# Designing a helical minibinder for a DUF2283 protein

The starting design is an 84-residue helical minibinder that lays its third helix across the β-strands of its target, a DUF2283 domain-containing protein from Methanolobus. All structures and binding outcomes described here come from computer prediction, not from experiment.

Target sequence: MSERRIKREAASDYDVQNDSFFAYSKDVKYKSSIDIDGIILDIGEDNSIMGIEILDASKKFGISKYDVQHYKKLNVQMDISPKVIDLKMTMRVGKRNAEVLREAAASALNIMNLPVGSDSLAVGM

Starting binder sequence: NEEEEELEELYEEVAEEFKEQMNEAAKNKDVERLEELKEKFGEVIEKILEKIKKLGSDDNYDLLRMLALRLKRLFDRAIERVRQ

Computed backbone of the complex, before any changes:
């Protein structure tokens, strides 16, 4: 059992047909959702990441749908400043006998005036 | 709570059925059917979620509501793709 570093259990679901990767935390109360260039953040009442849906995931990470389906780990970092919300996503996938790291990022204006802060979500190994 | 578990299983069966019908309608490029399915999904799933809320914890309700919103987004994406 993890030492509850984030105190959240996280899971994922990949819809291969629609190329939609969804990751979520089970113990967060939902507040709202933000669409950042085809990456949807589900924000909890404590302004943490409750869920993230990455539309066109294979294209955004530049890998095959097979690689997304068999990913090893996803890390999502969200940084909120007064004017901007920044996302950095890192997916680790296996390639033959090695692991490869792929990154995707997105930014949007902080139109909802979410308070300054940061959070991260990790799913996988 | 066995009643809550039965409602959660019903939720999953309903969501899976609508997702399968969504994928079929999208394959057939049937925008009218996609819009109909989205509307019906919203009506049916909301009723199930209200029952779960009355019987279960707020945490289960919030999670299942978020997953329903995700499926509604998939409907919107399918409609958008067909209309292009």
């Amino acid at each position: 059992m993890s030492e509850r570093r984030i105190k959240r259990e996280a899971a994922s679901d990949y819809d291969v047909q629609n190329d939609s990767f969804f990751a979520y935390s089970k113990d967060v109360k939902y507040k709202s959702s933000i669409d950042i260039d085809g990456i949807i953040l589900d924000i909890g009442e404590d302004n943490s990441i409750m869920g993230i849906e990455i539309l066109d995931a294979s294209k955004k990470f530049g890998i095959s749908k097979y690689d997304v389906q068999h990913y090893k780990k996803l890390n999502v970092q969200m940084d909120i400043s007064p004017k901007v919300i920044d996302l950095k996503m890192t997916m680790r996938v296996g390639k033959r006998n090695a692991e490869v790291l792929r990154e995707a990022a997105a930014s949007a204006l902080n139109i909802m005036n979410l308070p300054v802060g940061s959070d991260s979500l990790a799913v996988g190994m | 709570n066995e009643e809550e578990e039965e409602l959660e299983e019903l939720y999953e069966e309903v969501a899976e059925e609508f997702k399968e019908q969504m994928n079929e309608a999208a394959k057939n490029k049937d925008v009218e059917r996609l819009e109909e399915l989205k509307e019906k999904f919203g009506e049916v799933i909301e009723k199930i979620l209200e029952k779960i809320k009355k019987l279960g914890s707020d945490d289960n309700y919030d999670l299942l509501r978020m997953l329903a919103l995700r499926l509604k987004r998939l409907f919107d994406r399918a409609i958008e793709r067909v209309r292009q």

Toward one end of helix 3, the binder's Leu63, Met66, Leu67 and Leu69 cover a largely nonpolar patch formed by the target's Phe22, Tyr24, Tyr30 and Met50. Further along, binder Arg70, Arg73 and Arg81 pair with acidic target residues, while Arg77 rests against target Leu55. From helix 1, Lys19 forms a salt bridge with target Asp15, and Asn23 hydrogen-bonds to target Gln17 and Asn18.

Each candidate carries one or more binder mutations and is compared with the incumbent, the best design up to that point.

## The arginines of helix 3

The first candidate, R81K, leaves the modelled interaction essentially unchanged. Binder Arg81 forms a salt bridge with target Asp56, whereas the shorter lysine only grazes Asp56 and Asn18. This peripheral ion pair apparently contributes little, and the starting design remains the incumbent.

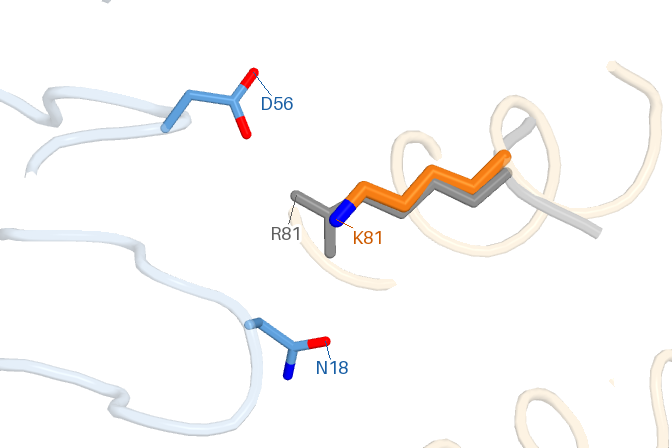
R81K near target Asn18 and Asp56, with the old side chain in gray, the new one in orange and target residues in blue. Here and below, any dashes link polar atoms that lie close in one sampled model; some don't hold up in repeat predictions, and the text doesn't count them.

R70F is disfavored by the calculation. Binder Arg70 bridges target Asp13 and Glu53, hydrogen-bonds to the backbone of Ser20 and lies against Phe22. Phenylalanine can supply none of the polar interactions, which may matter in this starting design. The mutant cannot be placed reliably on the target, however, so its contacts are unknown. It is set aside.

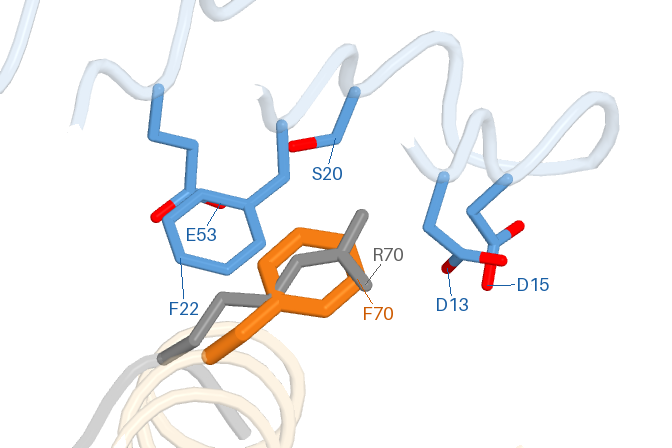
R70F with target Asp13, Asp15, Ser20, Phe22 and Glu53.

## Position 66 and the aromatic patch

With M66Y, the modelled interaction gets much stronger. Binder Met66 sits against target Phe22, Tyr24, Asp42 and Met50. Tyrosine keeps these neighbors, reaches Tyr30 as well, and forms a hydrogen bond to Asp42. The likely explanation is a double fit: a broad ring suits the aromatic surroundings, and a hydroxyl suits the carboxylate among them.

Elsewhere, binder Leu67 now meets target Tyr24, Lys19 pairs with target Asp13, and Arg81 hydrogen-bonds to target Asn18, while Arg70 gives up its bond to the target backbone. This candidate becomes the incumbent.

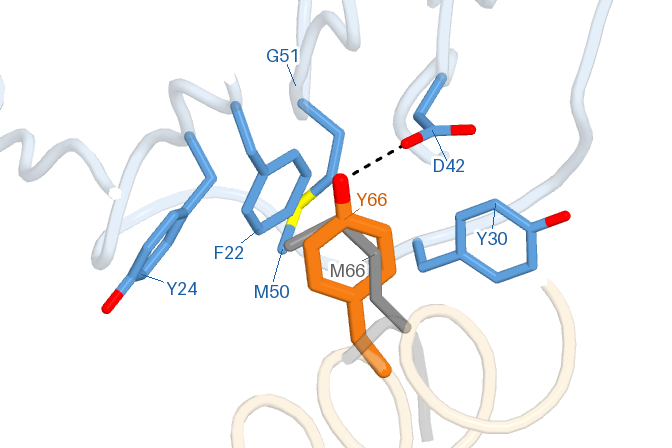
M66Y among target Phe22, Tyr24, Tyr30, Asp42, Met50 and Gly51.

## Around the target's Asp13 and Asp15

K19Q is predicted to be tolerated, with no gain. The binder's salt bridge to target Asp13 disappears, and the neutral glutamine makes only glancing contact with Asp15. Ion pairs at the edge of an interface compete with water, which may be why this one is dispensable. The incumbent stays.

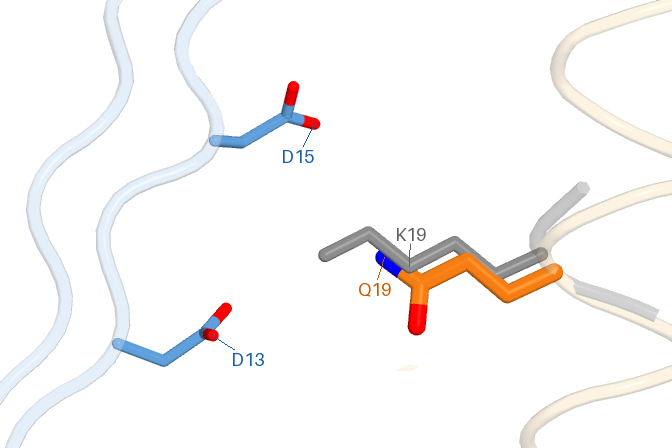
K19Q beside target Asp13 and Asp15.

L74K comes out level in the prediction. Binder Leu74 hardly reaches target Glu53, whereas lysine lies against Asp15 and forms a salt bridge with it. At the same time, binder Lys19 loses its pairing with target Asp13, so one ion pair may simply be replacing another. The mutation is not retained here.

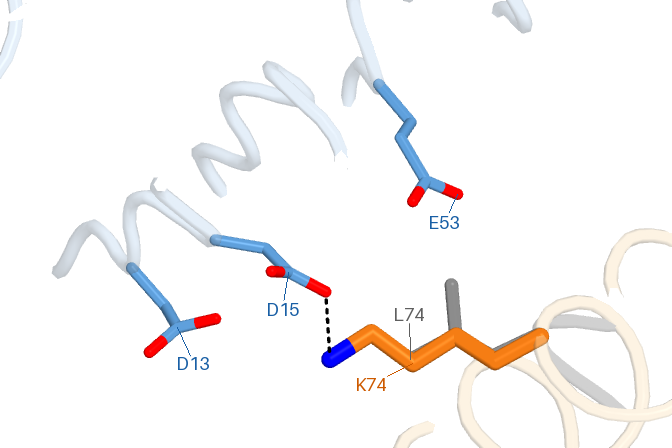
L74K with target Asp13, Asp15 and Glu53.

The combination of L10E, K19Q and R70H comes out behind in the prediction. Binder position 10 has no lasting contact with the target as either residue, and Gln19 again gives up the salt bridge to target Asp13. His70 stays against target Phe22 but lacks the arginine's bridges to Asp13 and Glu53.

Losing both positive partners of Asp13 could be costly, as could an effect of Glu10 on the binder's own fold. The candidate cannot separate these possibilities, and it is dropped.

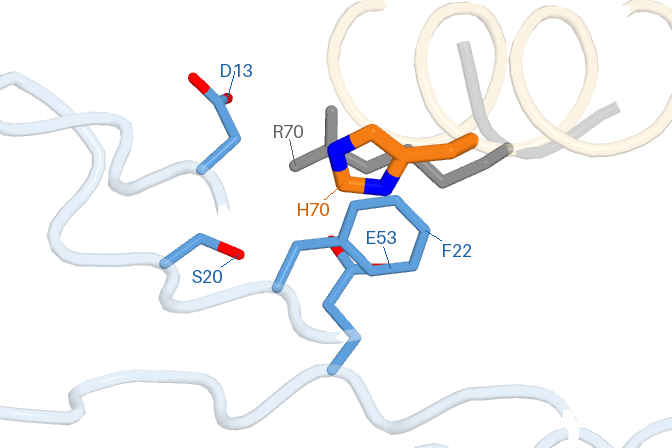
R70H with target Asp13, Ser20, Phe22 and Glu53.

## Along the contact face of helix 3

Together, D59Q, L67Q and R77N are predicted to destabilize the complex severely. Binder position 59 only trades a faint contact with target Lys29 for one with Lys26. Leu67 lies against target Phe22 and Tyr24, but Gln67 keeps just a trace of contact with Tyr24. Asn77 still meets target Leu55, without the salt bridge that Arg77 makes to Glu53 in the incumbent.

Other salt bridges vanish too: binder Lys19 to target Asp13, binder Asp62 to target Lys29, and binder Arg70 to target Glu53. Both the nonpolar and the charged parts of the interface erode, so no single mutation can be blamed. None is kept.

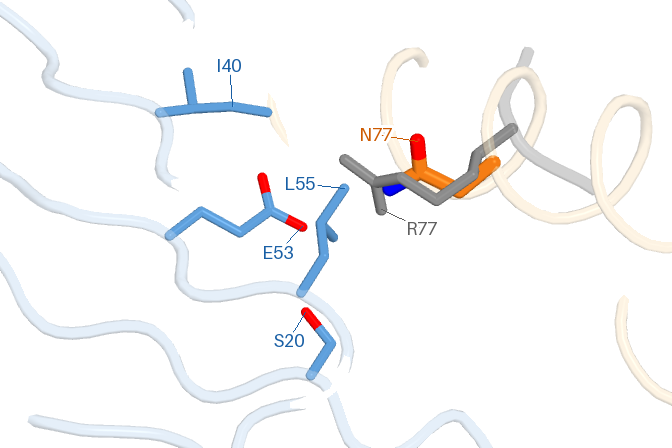
R77N with target Ser20, Ile40, Glu53 and Leu55.

A candidate carrying D62N, L63Q and Y66V falls far behind in the prediction. Binder Asn62 remains beside target Lys29 but cannot form a salt bridge. Gln63 touches and hydrogen-bonds to target Tyr24, while losing the leucine's contact with Lys26. Val66 reaches only target Phe22 and Met50, giving up Tyr24, Tyr30 and the hydrogen bond to Asp42.

Binder Arg70 regains its bond to the backbone of target Ser20, but Lys19 loses target Asp13, and Asp59 approaches the like charge of target Asp27. Given the effect of M66Y, shrinking position 66 is a plausible main cause, though it is not isolated. The incumbent stands.

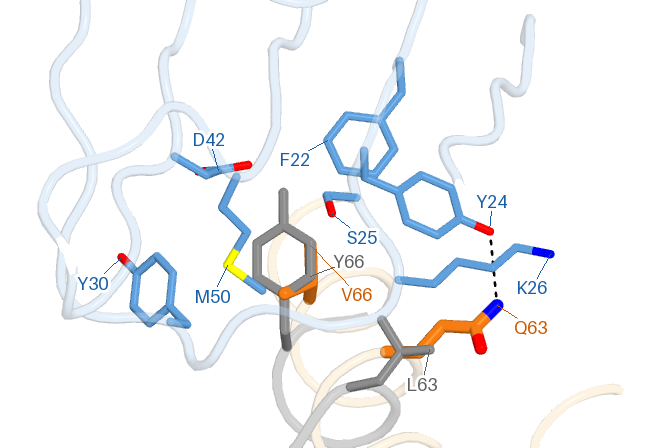
Y66V and L63Q with target Phe22, Tyr24, Ser25, Lys26, Tyr30, Asp42 and Met50.

D62N alone makes no appreciable difference to the modelled interaction. The binder's asparagine preserves the contact with target Lys29 and loses only the salt bridge. This suggests that the previous candidate suffers mainly from its changes at positions 63 and 66. D62N is not adopted.

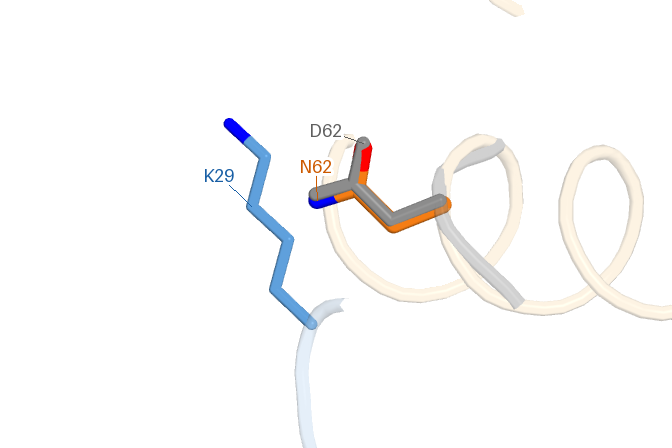
D62N next to target Lys29.

## The flanks of the central patch

Combining K19Q, L69I and L74K is predicted to be advantageous. Binder Gln19 has no persistent target contact, Ile69 rests on target Tyr30 as leucine did, and Lys74 forms a salt bridge with target Asp15. Binder Asp62 loses its ion pair with target Lys29.

K19Q and L74K are each neutral alone, and L69I has not been tried alone. Moving a positive charge from helix 1 to helix 3 may serve the target's acidic edge better, or the branched isoleucine may fit better against Tyr30. The contacts do not settle it. All three mutations join Tyr66 in the new incumbent.

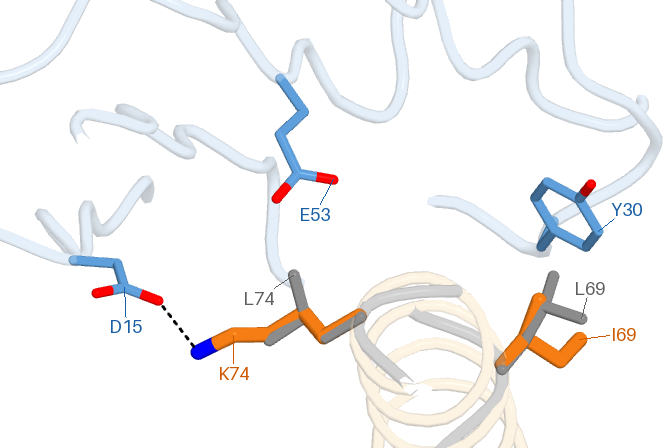
L74K and L69I with target Asp15, Tyr30 and Glu53.

The calculation is indifferent to A26L, D62N and L71R together. Binder Leu26 just brushes target Asn18, Asn62 keeps the contact with target Lys29, and position 71 stays clear of the target as either residue. A new hydrogen bond from binder Gln19 to target Asp15 brings no net predicted benefit, and the incumbent is unchanged.

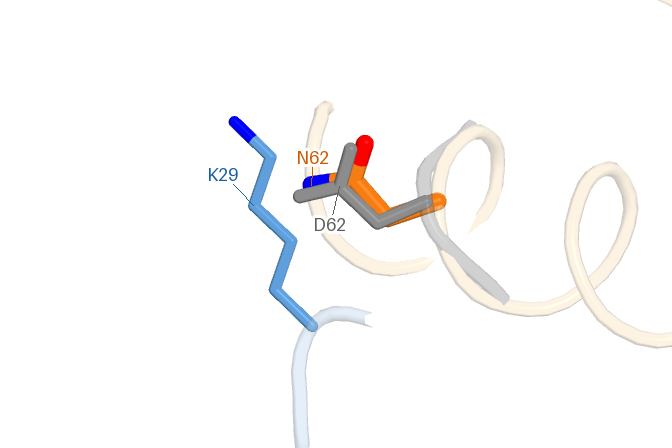
D62N beside target Lys29.

A26L, D62N and R70H are jointly predicted to be tolerated, without improvement. Binder Leu26 and Asn62 behave as in the previous candidate. His70 loses the salt bridges to target Asp13 and Glu53, yet stays against Phe22 and Glu53 and hydrogen-bonds to the latter.

Meanwhile, binder Lys74 picks up a salt bridge to target Asp13. That backup is absent from the earlier R70H candidate and may explain the different outcome, although other mutations differ too. The incumbent keeps Arg70.

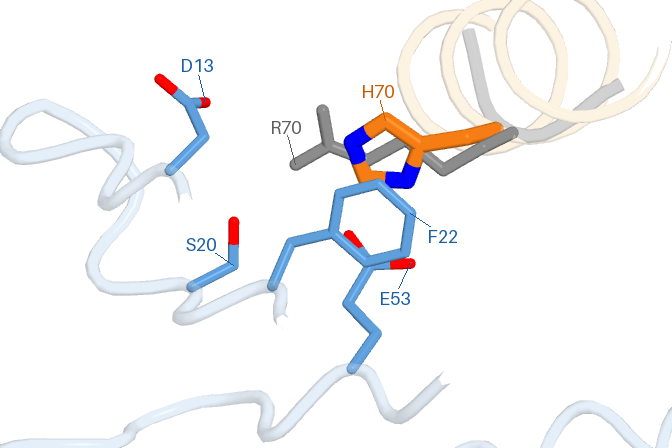
R70H near target Asp13, Ser20, Phe22 and Glu53.

The modelled interaction gets much weaker with D62S, L63A and L67W. Binder Ser62 only skims target Lys29 and Tyr30. Ala63 loses the leucine's contacts with target Tyr24 and Lys26, and Trp67, despite its size, makes no stable contact in place of those with target Phe22 and Tyr24.

The disruption spreads: binder Tyr66 loses target Tyr24, and Asn23 and Arg70 no longer lie against target Gln17 and Glu53, respectively. A new salt bridge from binder Asp59 to target Lys29 does not make up for this. Alanine may be too small and tryptophan too bulky to seat the helix, though their effects are not separated. The candidate is discarded.

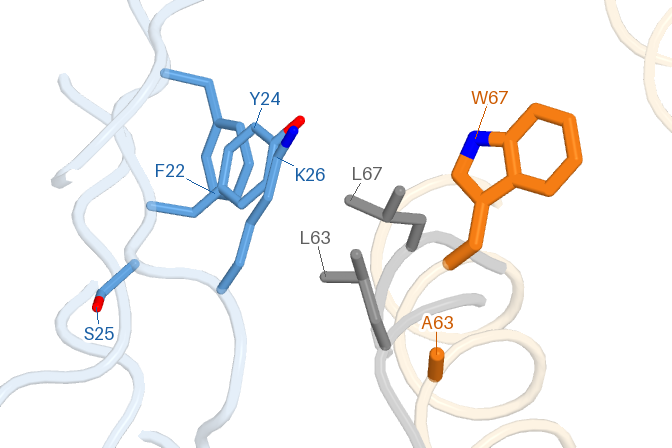
L67W and L63A with target Phe22, Tyr24, Ser25 and Lys26.

## The binder's outer positions

D59K is neutral in the prediction. Neither side chain at binder position 59 holds a contact with the target here, so even reversing the charge has little to act on. Asp59 stays.

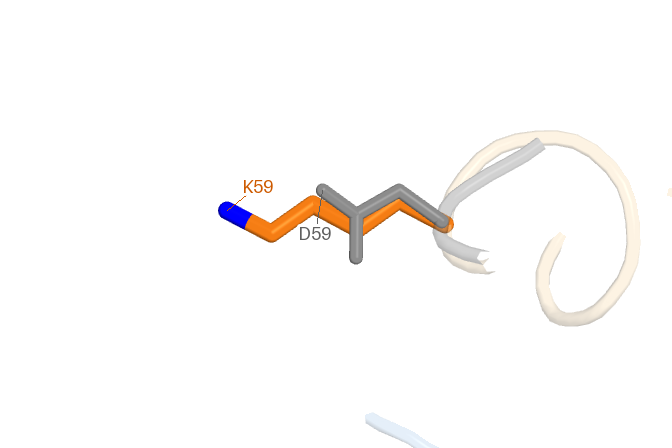
D59K, with no target residue close enough to be drawn.

N1S likewise leaves the modelled interaction about where it was. The binder's first residue lies in a loop and engages the target in neither form. The incumbent is retained.

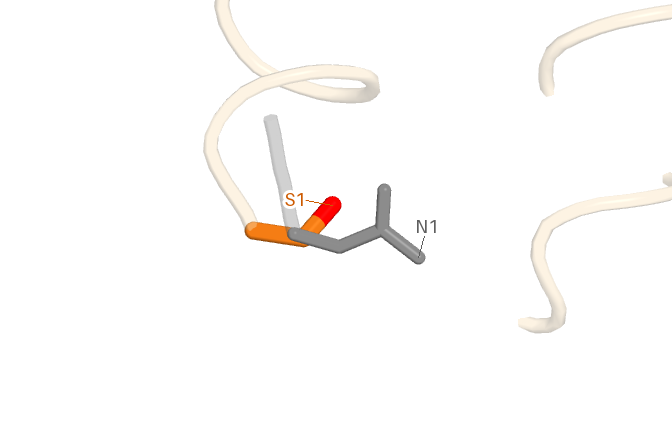
N1S, with no target residue near enough to show.

## Facing the target's Asp42 and Glu53

R73S is predicted to be damaging. Binder Arg73 bridges target Asp42 and Glu53, hydrogen-bonds to Ser33 and lies along Ile40. Serine, short and uncharged, manages only a marginal contact with Glu53.

Binder Arg70 takes over target Ile40 and Asp42, but at the expense of its bridge to Asp13 and its close contact with Glu53. Binder Arg81 also loses its hydrogen bond to target Asn18. A neighbor apparently cannot cover this site without leaving its own exposed, and Arg73 is kept.

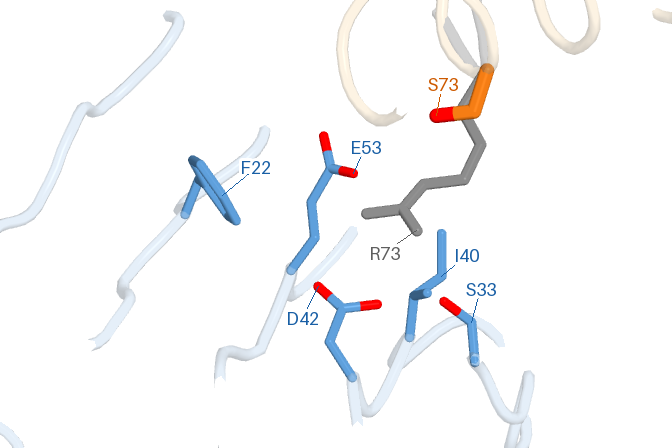
R73S with target Phe22, Ser33, Ile40, Asp42 and Glu53.

R70F, made on the present incumbent, comes out even in the prediction. Binder Phe70 lacks the salt bridges to target Asp13 and Glu53 but keeps the contacts with Phe22 and Glu53. The same mutation is disfavored in the starting design, so Tyr66 and Lys74 may have made the interface less dependent on this charge. With no predicted gain, Arg70 remains.

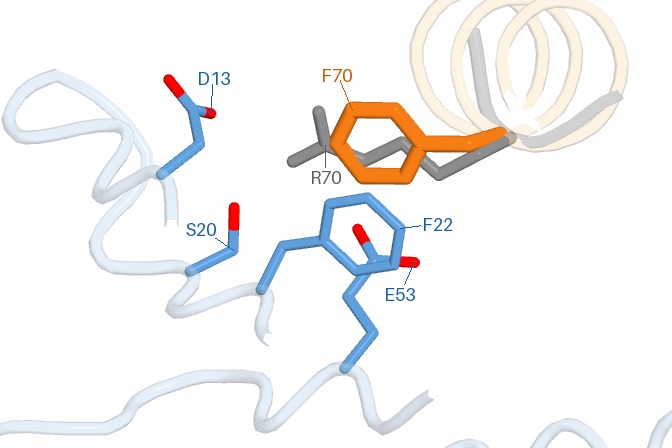
R70F with target Asp13, Ser20, Phe22 and Glu53.

## What the target asks of a binder

The best design carries K19Q, M66Y, L69I and L74K. It comes out far ahead of the starting design in the prediction, and its interface is modelled with confidence.

Final binder sequence: NEEEEELEELYEEVAEEFQEQMNEAAKNKDVERLEELKEKFGEVIEKILEKIKKLGSDDNYDLLRYLAIRLKRKFDRAIERVRQ

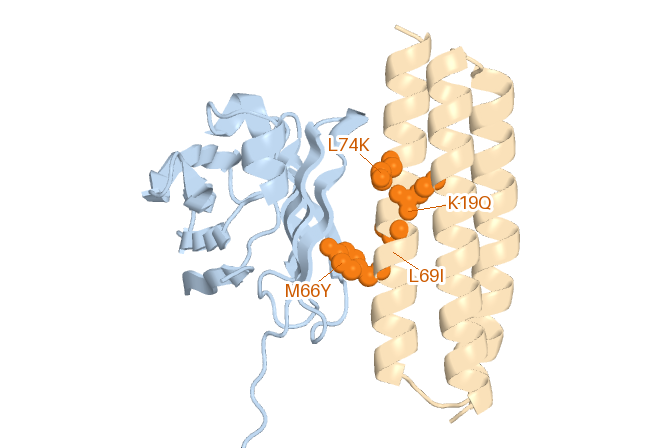
The final complex, with the target in pale blue, the binder in pale orange and side chains that differ from the start as orange spheres.

Above all, the predictions favor tyrosine at binder position 66, where it contacts the target's Phe22, Tyr24, Tyr30 and Met50 and hydrogen-bonds to Asp42. Medium-sized aliphatic side chains surround it: leucines at 63 and 67, and isoleucine at 69. Candidates that put polar, tiny or very bulky residues at 63 or 67, or valine at 66, fare much worse in the calculation, although each carries several mutations.

Beside this patch, the predictions favor long, positive side chains facing the target's acids. Binder Arg73, spanning target Asp42 and Glu53, has the clearest support, and shortening it to serine is best avoided. Binder Arg70, Lys74 and Arg77 extend the charged face toward target Asp13, Asp15 and Glu53. Position 70 accepts histidine or phenylalanine in the final background, while Lys74 brings a predicted gain only in combination.

The changes tried at binder positions 1, 59, 62 and 81 have little predicted effect on their own. The calculation favors a well-filled aromatic patch with arginine anchoring the adjacent acids, and gives little reward for ion pairs at the rim.